Researcher: The target is 50S ribosomal protein L30e from Candidatus Sysuiplasma superficiale, possibly a single domain of it: MSMDIEGAIKLAVADGKVVMGERSVERCLQKKKAKAVVYASNAPAAAHYSRLRSVRTYRYSGGSVELGAACGKPFSVSVVAITDDSSAQLLGE

The starting binder is a nanobody, numbered sequentially rather than by an antibody scheme: EVQLVESGGGQVETGGSLRLSCQASGSISSLKIVAWFRQRPGKEREFVATIKMKDDSTTYGSSVKGRFTISRDNAKSTVYLQMNSLKPEDTAVYYCYALEGSLQSWGQGTQVTVSS

The predicted pose of the binder on its target:
């Protein structure tokens, strides 16, 4: 059962299972703590995220302003990582 | 696993109001998150509202913000969704969701139909 990406992000944020921003996501990936990555349609590193093989990645239909809003932030967020399996499973396959 | 039963759905005219209830089989204060989602015909489930049990902080989907309010009554083990200023676009099956630790639970849904 899948839901929209915004809904999955909002639940994961409420659960405290999201890290935000390129540097934080990269650290999360290096520590193998990222269970999924969601990147904004206008992310500067979108090509990089779309080619990752170590984790499932998802392209958010909105830009970084919209992804920031989905995270409950008043600023742009180009990429997030979801850090637990149950939250990541909400994104589907 | 907590069991969730939604109620309060039905048919209402545009501009009307409904209150949905989600009754849990156990205490809702032990849950981490309760949320409402809806599924419009031919669409995937769409986020509507969430409430964190620890501090009552709430978040709403952009299409319902200002019109819908999520709330809870611990004594009745129930979470509510007050839906005001309803539009035909709000027609959907509404699902309650709960997170208990990492265990996710969904209700079976209640139909809301908003006629023009």
């Amino acid at each position: 059962m899948s839901m929209d990406i915004e809904g999955a992000i909002k639940l994961a944020v409420a659960d405290g299972k999201v890290v935000m921003g390129e540097r934080s996501v990269e650290r999360c990936l290096q520590k193998k703590k990222a269970k999924a990555v969601v990147y904004a349609s206008n992310a500067p590193a979108a090509a990089h995220y779309s080619r990752l093989r170590s984790v499932r990645t998802y392209r958010y239909s909105g830009g970084s302003v919209e992804l920031g809003a989905a995270c409950g932030k008043p600023f742009s967020v180009s990429v997030v990582a979801i850090t637990d399996d149950s939250s990541a499973q909400l994104l589907g396959e | 696993e907590v069991q969730l039963v939604e109620s309060g759905g039905g048919q209402v005219e545009t501009g009307g109001s409904l209150r949905l209830s989600c009754q849990a089989s156990g205490s809702i204060s032990s849950l981490k998150i309760v949320a409402w989602f809806r599924q419009r015909p031919g669409k995937e489930r769409e986020f509507v509202a969430t409430i964190k049990m620890k501090d009552d902080s709430t978040t709403y989907g952009s299409s319902v913000k200002g019109r819908f309010t999520i709330s809870r009554d611990n004594a009745k083990s129930t979470v509510y969704l007050q839906m005001n200023s309803l539009k035909p676009e709000d027609t959907a099956v509404y699902y309650c969701y709960a997170l208990e630790g990492s265990l996710q639970s969904w209700g079976q849904g209640t139909q809301v139909t908003v006629s023009s």

Where does it sit?

Modeller: Mainly against the target's N-terminus and the helix running through Gly7, Lys10, Leu11, Ala14 and Asp15, with further contacts at target Ser86 and Leu90. Both the nanobody's framework and its CDR loops take part. All structures and changes in binding here are computed, not measured.

Researcher: The first candidate changes tyrosine 97 to arginine and serine 102 to glycine, both in CDR3. How well does it bind?

Modeller: Probably far less well, and no reliable pose emerges. Tyr97 rests against target Leu11, while Ser102 only grazes target Ser86. A charge beside leucine may be costly, but the two changes cannot be separated.

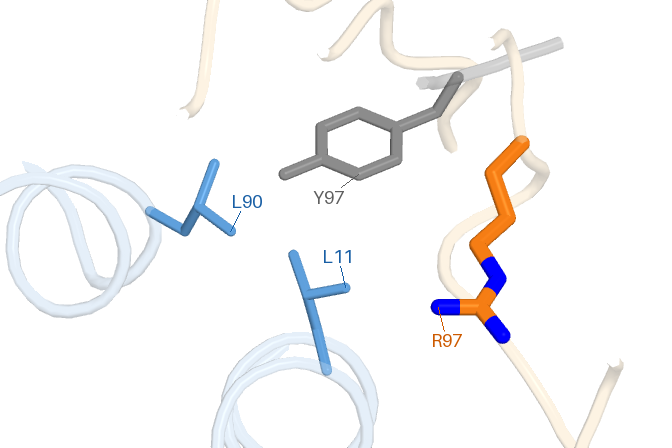
Tyrosine 97 to arginine near target Leu11 and Leu90, with the old side chain gray, the new one orange and target residues blue. Each close-up shows one of several predicted models, with close polar atoms joined by dashes; the text follows the consensus of the predictions, so the two can differ.

Researcher: Does isoleucine 33 to valine, in CDR1, retain, exceed or fall short of the starting design's binding?

Modeller: It is predicted to fall short, with an uncertain placement. Ile33 lies against target Ala14 and Asp15. Valine is one carbon smaller and may fill that space less well.

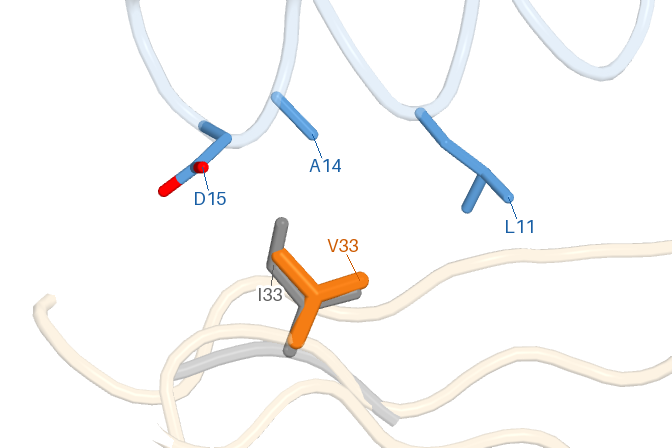
Isoleucine 33 to valine, with target Leu11, Ala14 and Asp15.

Researcher: Do threonine 59 to serine and tyrosine 97 to histidine strengthen binding?

Modeller: No, predicted binding gets much weaker, without a dependable pose. Thr59 in CDR2 touches target Lys10, and Tyr97 covers target Leu11. Both replacements offer less nonpolar surface, so either could be responsible.

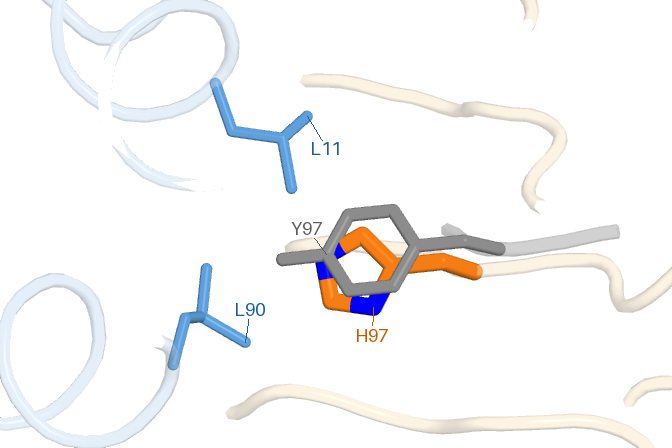
Tyrosine 97 to histidine, with target Leu11 and Leu90.

Researcher: Does alanine 35 to aspartate, in CDR1, make the binder less effective?

Modeller: Yes, far less by prediction, and the complex is unresolved. Ala35 just brushes target Leu11. A carboxylate there would probably lose water without gaining a partner.

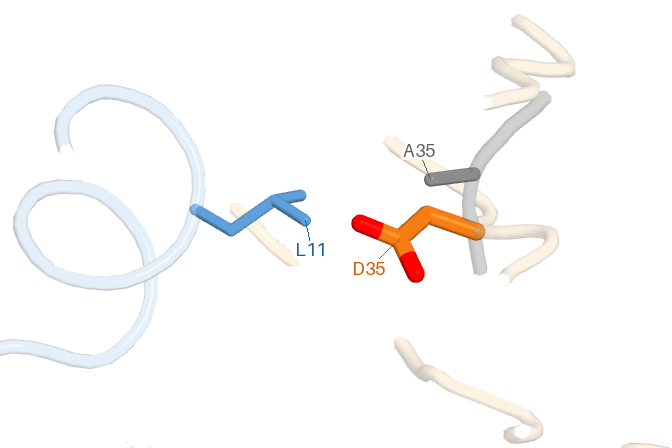
Alanine 35 to aspartate, with target Leu11.

Researcher: With lysine 32 to arginine in CDR1 and leucine 103 to alanine in CDR3, is binding predicted to be stronger?

Modeller: Yes, it appears stronger, and this becomes the best design so far. Lys32 forms a salt bridge with target Asp15. Arg32 bridges both Asp15 and Asp84, plausibly through its broader charged group, though target Lys17 remains close. Position 103 has no steady contact either way, but its contribution cannot be excluded.

Elsewhere, binder Glu44 and Ser102 gain hydrogen bonds to target Asp4 and Ser86 respectively, while contacts with target Gly7, Ala14 and Leu90 loosen.

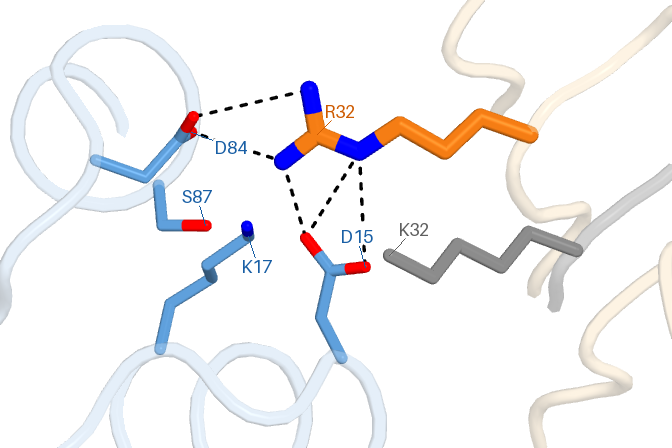
Lysine 32 to arginine, with target Asp15, Lys17, Asp84 and Ser87.

Researcher: Carrying both forward, how well does it bind after tyrosine 97 to asparagine?

Modeller: Probably far less well, with no convincing pose. Tyr97 now spans target Leu11 and Leu90, and a short polar amide seems a poor cover for those leucines.

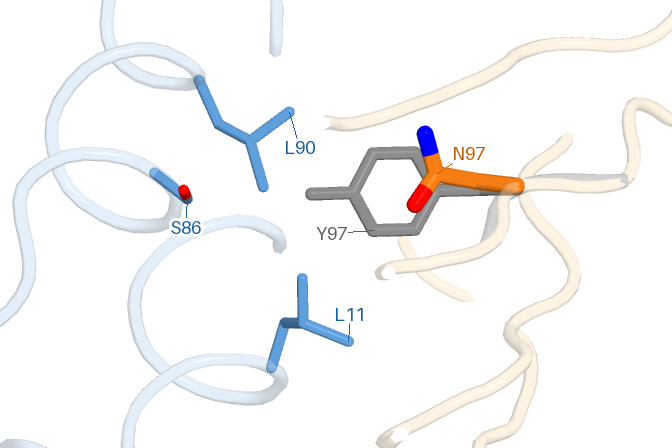
Tyrosine 97 to asparagine, laid onto the earlier pose, with target Leu11, Ser86 and Leu90.

Researcher: How does serine 102 to histidine compare with the best design so far?

Modeller: It is expected to retain about the same binding, so serine stays. Both residues hydrogen-bond to target Ser86 through their backbone, which may explain why this swap matters little.

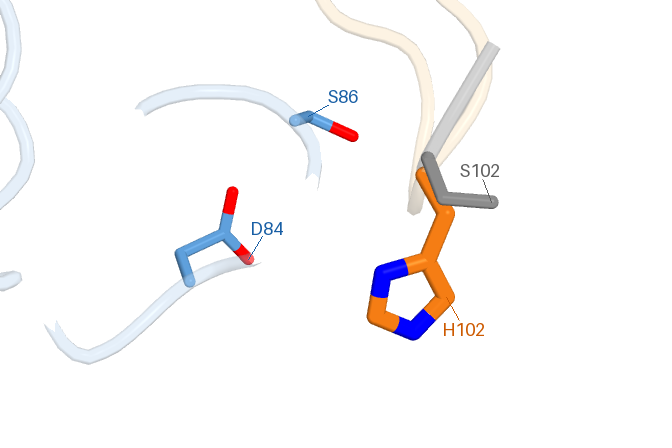
Serine 102 to histidine, with target Asp84 and Ser86.

Researcher: Does lysine 52 to tyrosine, in CDR2, strengthen binding?

Modeller: No, computed binding drops sharply and the placement becomes unreliable. Lys52 only skims target Ala14 and Asp15, which hardly explains so large a loss. Its positive charge near that aspartate may matter.

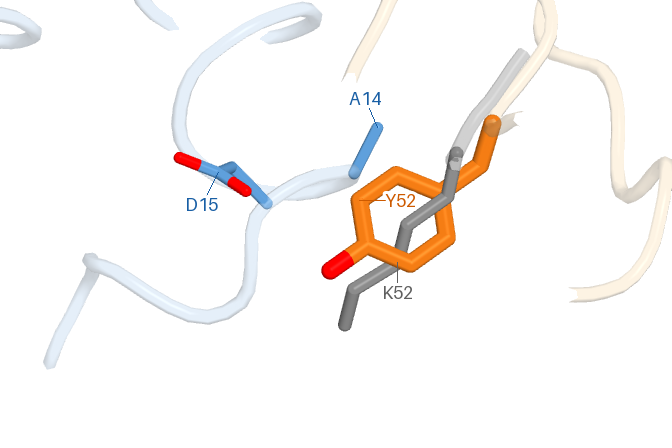
Lysine 52 to tyrosine, with target Ala14 and Asp15.

Researcher: Does arginine 32 to phenylalanine render the binder less effective?

Modeller: Yes, much less in the prediction. The salt bridges to target Asp15 and Asp84 disappear, and the nanobody adopts another pose, with Phe32 against target Asp4, Gly7 and Leu90. Those bridges may help fix its orientation.

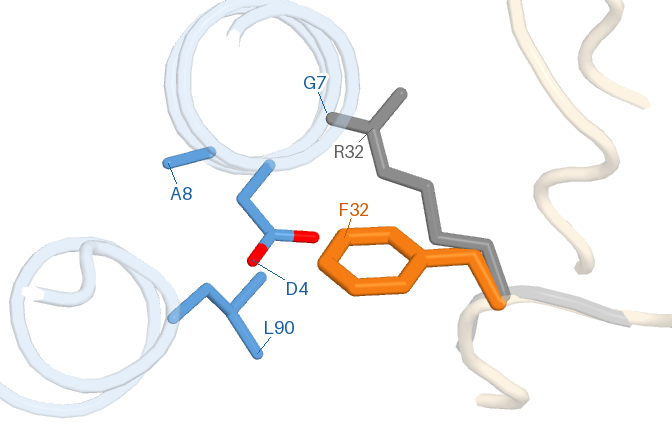
Arginine 32 to phenylalanine, with the old binder laid onto the new pose, beside target Asp4, Gly7, Ala8 and Leu90.

Researcher: Is arginine 32 to leucine predicted to bind more strongly?

Modeller: No, it appears far weaker, with no settled pose. Leucine has neither the charge nor the hydrogen-bond donors to pair with the two target aspartates.

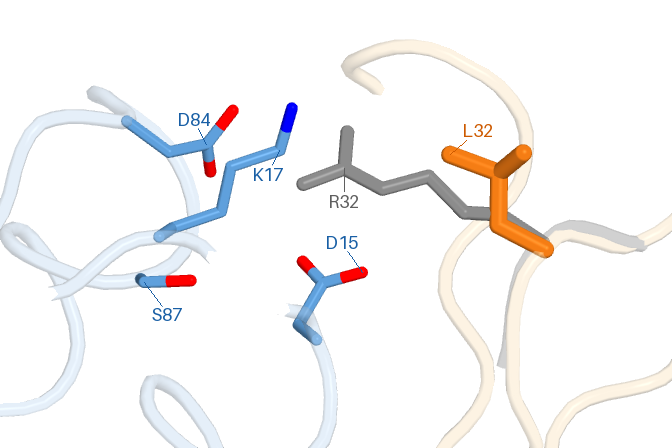
Arginine 32 to leucine, laid onto the earlier pose, with target Asp15, Lys17, Asp84 and Ser87.

Researcher: How well does it bind after threonine 50 to tyrosine, in CDR2, and serine 102 to tyrosine?

Modeller: Probably far less well, and its position is unclear. Thr50 lightly meets target Leu11 and Ala14, while Ser102 bonds to target Ser86. A ring at 50 might crowd the helix, but neither change is isolated.

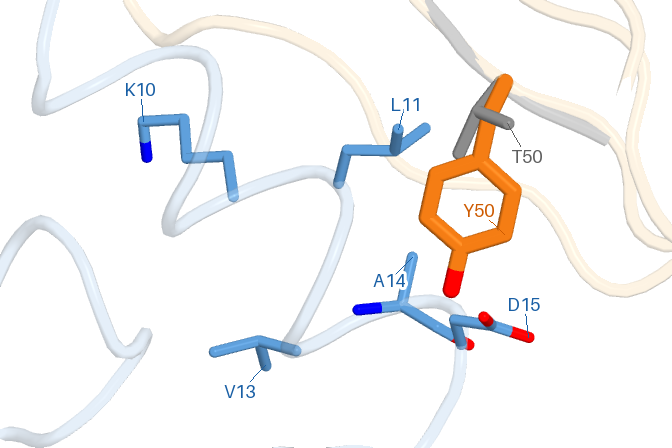
Threonine 50 to tyrosine, laid onto the earlier pose, with target Lys10, Leu11, Val13, Ala14 and Asp15.

Researcher: Does lysine 52 to aspartate match, exceed or fall short of the best design so far?

Modeller: It falls far short in the prediction, lacking a trustworthy pose. The change puts negative charge near target Asp15. Tyrosine and aspartate both remove the lysine's positive charge, a possible common cause.

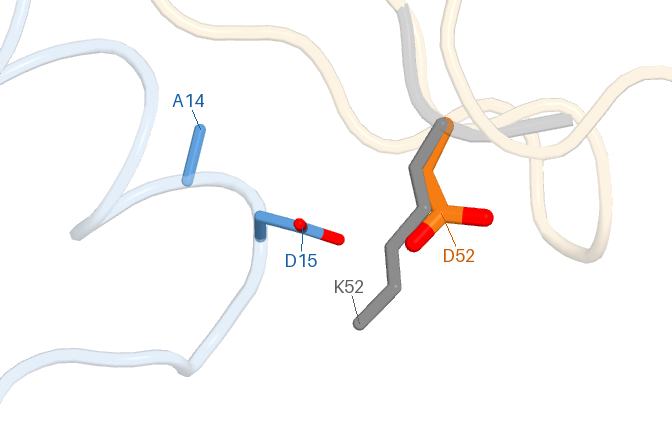
Lysine 52 to aspartate, laid onto the earlier pose, with target Ala14 and Asp15.

Researcher: Do tyrosine 97 to methionine and serine 102 to phenylalanine strengthen binding?

Modeller: No, modelled binding gets weaker. Met97 keeps contact with target Leu11 but loses Leu90, and Phe102 gives up the backbone hydrogen bond to target Ser86. Binder Gln104 also loses contacts with target Ser86 and Gln89. Methionine may preserve part of the hydrophobic cover, though the blame cannot be divided.

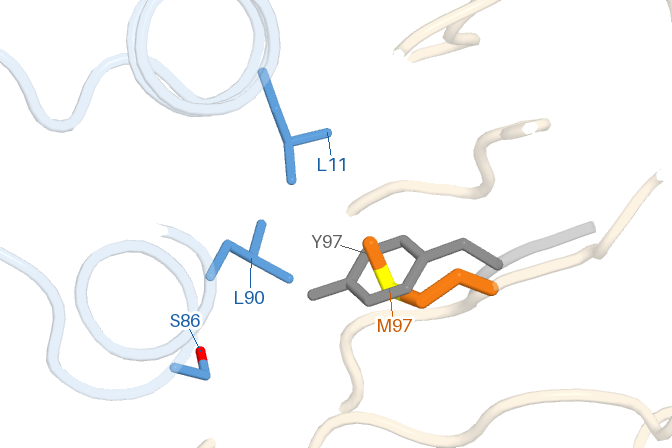
Tyrosine 97 to methionine, with target Leu11, Ser86 and Leu90.

Researcher: Do alanine 35 to arginine and leucine 99 to asparagine make it less effective?

Modeller: Yes, predicted binding is far poorer, with no credible pose. Ala35 borders target Leu11, and Leu99 in CDR3 leans on target Ser86. Like aspartate, arginine adds bulk and charge at 35, but Asn99 could also contribute.

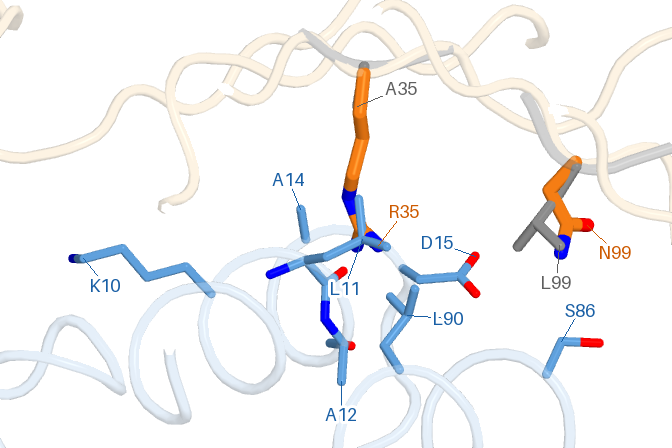
Alanine 35 to arginine and leucine 99 to asparagine, laid onto the earlier pose, with target residues including Leu11, Asp15, Ser86 and Leu90.

Researcher: Is arginine 32 to tyrosine predicted to bind more strongly?

Modeller: No, it appears much weaker, and the pose is indeterminate. A hydroxyl apparently cannot replace salt bridges to target Asp15 and Asp84. All three uncharged replacements point to a need for positive charge here.

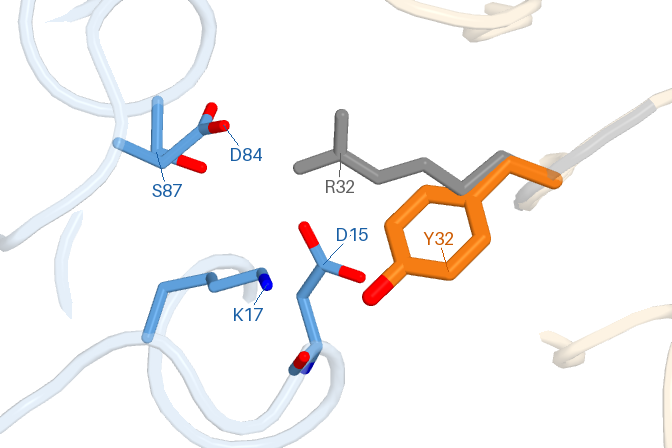
Arginine 32 to tyrosine, laid onto the earlier pose, with target Asp15, Lys17, Asp84 and Ser87.

Researcher: After lysine 54 to serine and aspartate 55 to asparagine, in CDR2, how well does it bind?

Modeller: Probably better, making this the best design so far. Neither position steadily touches the target before or after, and binder Gln104 loses a hydrogen bond to target Ser86's backbone. The contacts do not explain the gain.

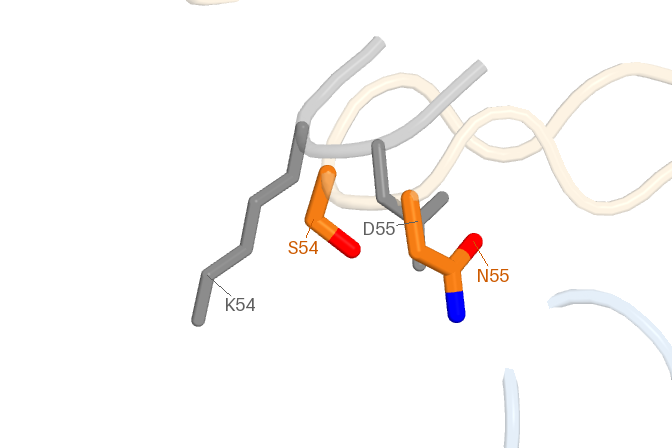
Lysine 54 to serine and aspartate 55 to asparagine, with no target residue close enough to draw.

Researcher: Keeping those, does glutamine 104 to arginine, in CDR3, retain, exceed or fall short of that binding?

Modeller: It is predicted to exceed it, so the change is kept. Gln104 hydrogen-bonds to target Gln89. Arg104 instead lies along target Ser86 and Gln89 and forms a salt bridge with target Glu93, which probably reflects its added length and charge. Smaller rearrangements follow: binder Arg45 gains contact with target Met3, while binder Leu99 leaves target Ser86.

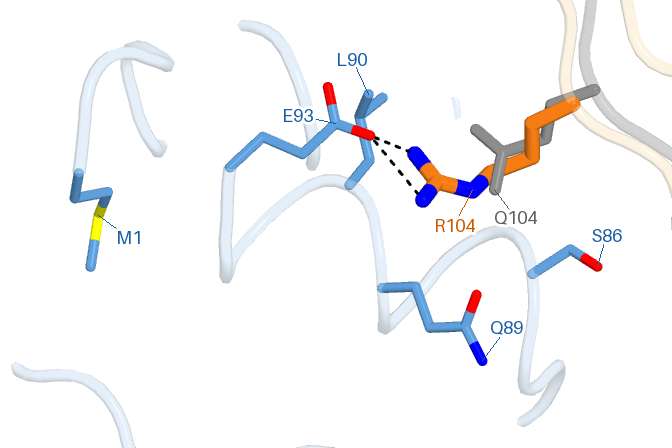
Glutamine 104 to arginine, with target Met1, Ser86, Gln89, Leu90 and Glu93.

Researcher: Which design is best overall?

Modeller: That last candidate, carrying Arg32, Ser54, Asn55, Ala103 and Arg104. Its predicted binding is far better than the start's, with moderate confidence in the interface. Its sequence is: EVQLVESGGGQVETGGSLRLSCQASGSISSLRIVAWFRQRPGKEREFVATIKMSNDSTTYGSSVKGRFTISRDNAKSTVYLQMNSLKPEDTAVYYCYALEGSARSWGQGTQVTVSS

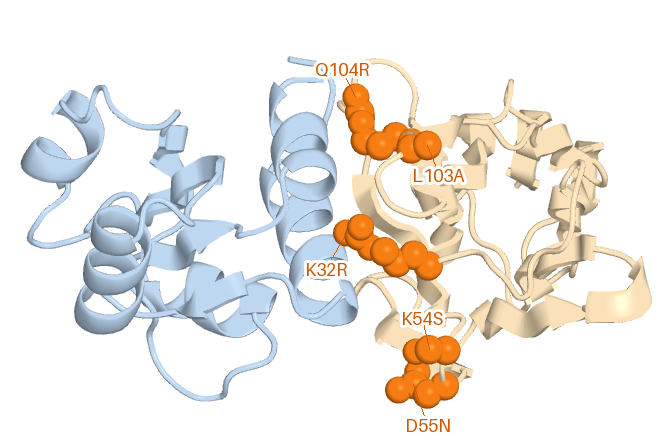
The final complex, with the target pale blue, the binder pale orange and side chains that differ from the start as orange spheres.

Researcher: What does this target want from a binder?

Modeller: The predictions favor a hydrophobic center flanked by positive charges. Binder Tyr97 covers target Leu11 and Leu90, supported by Ile33, Phe37 and Trp106. Binder Arg32 pairs with target Asp15 and Asp84, and Arg104 with target Glu93. Binder Arg45 and Ser102 add backbone hydrogen bonds, with histidine tolerated at 102.

They also favor keeping the binder's Lys52 and small, uncharged residues at 35 and 50, although the evidence at 50 comes from a paired change. They argue against shortening Ile33, removing the charge at 32, or placing charged or small polar side chains against the target's leucines.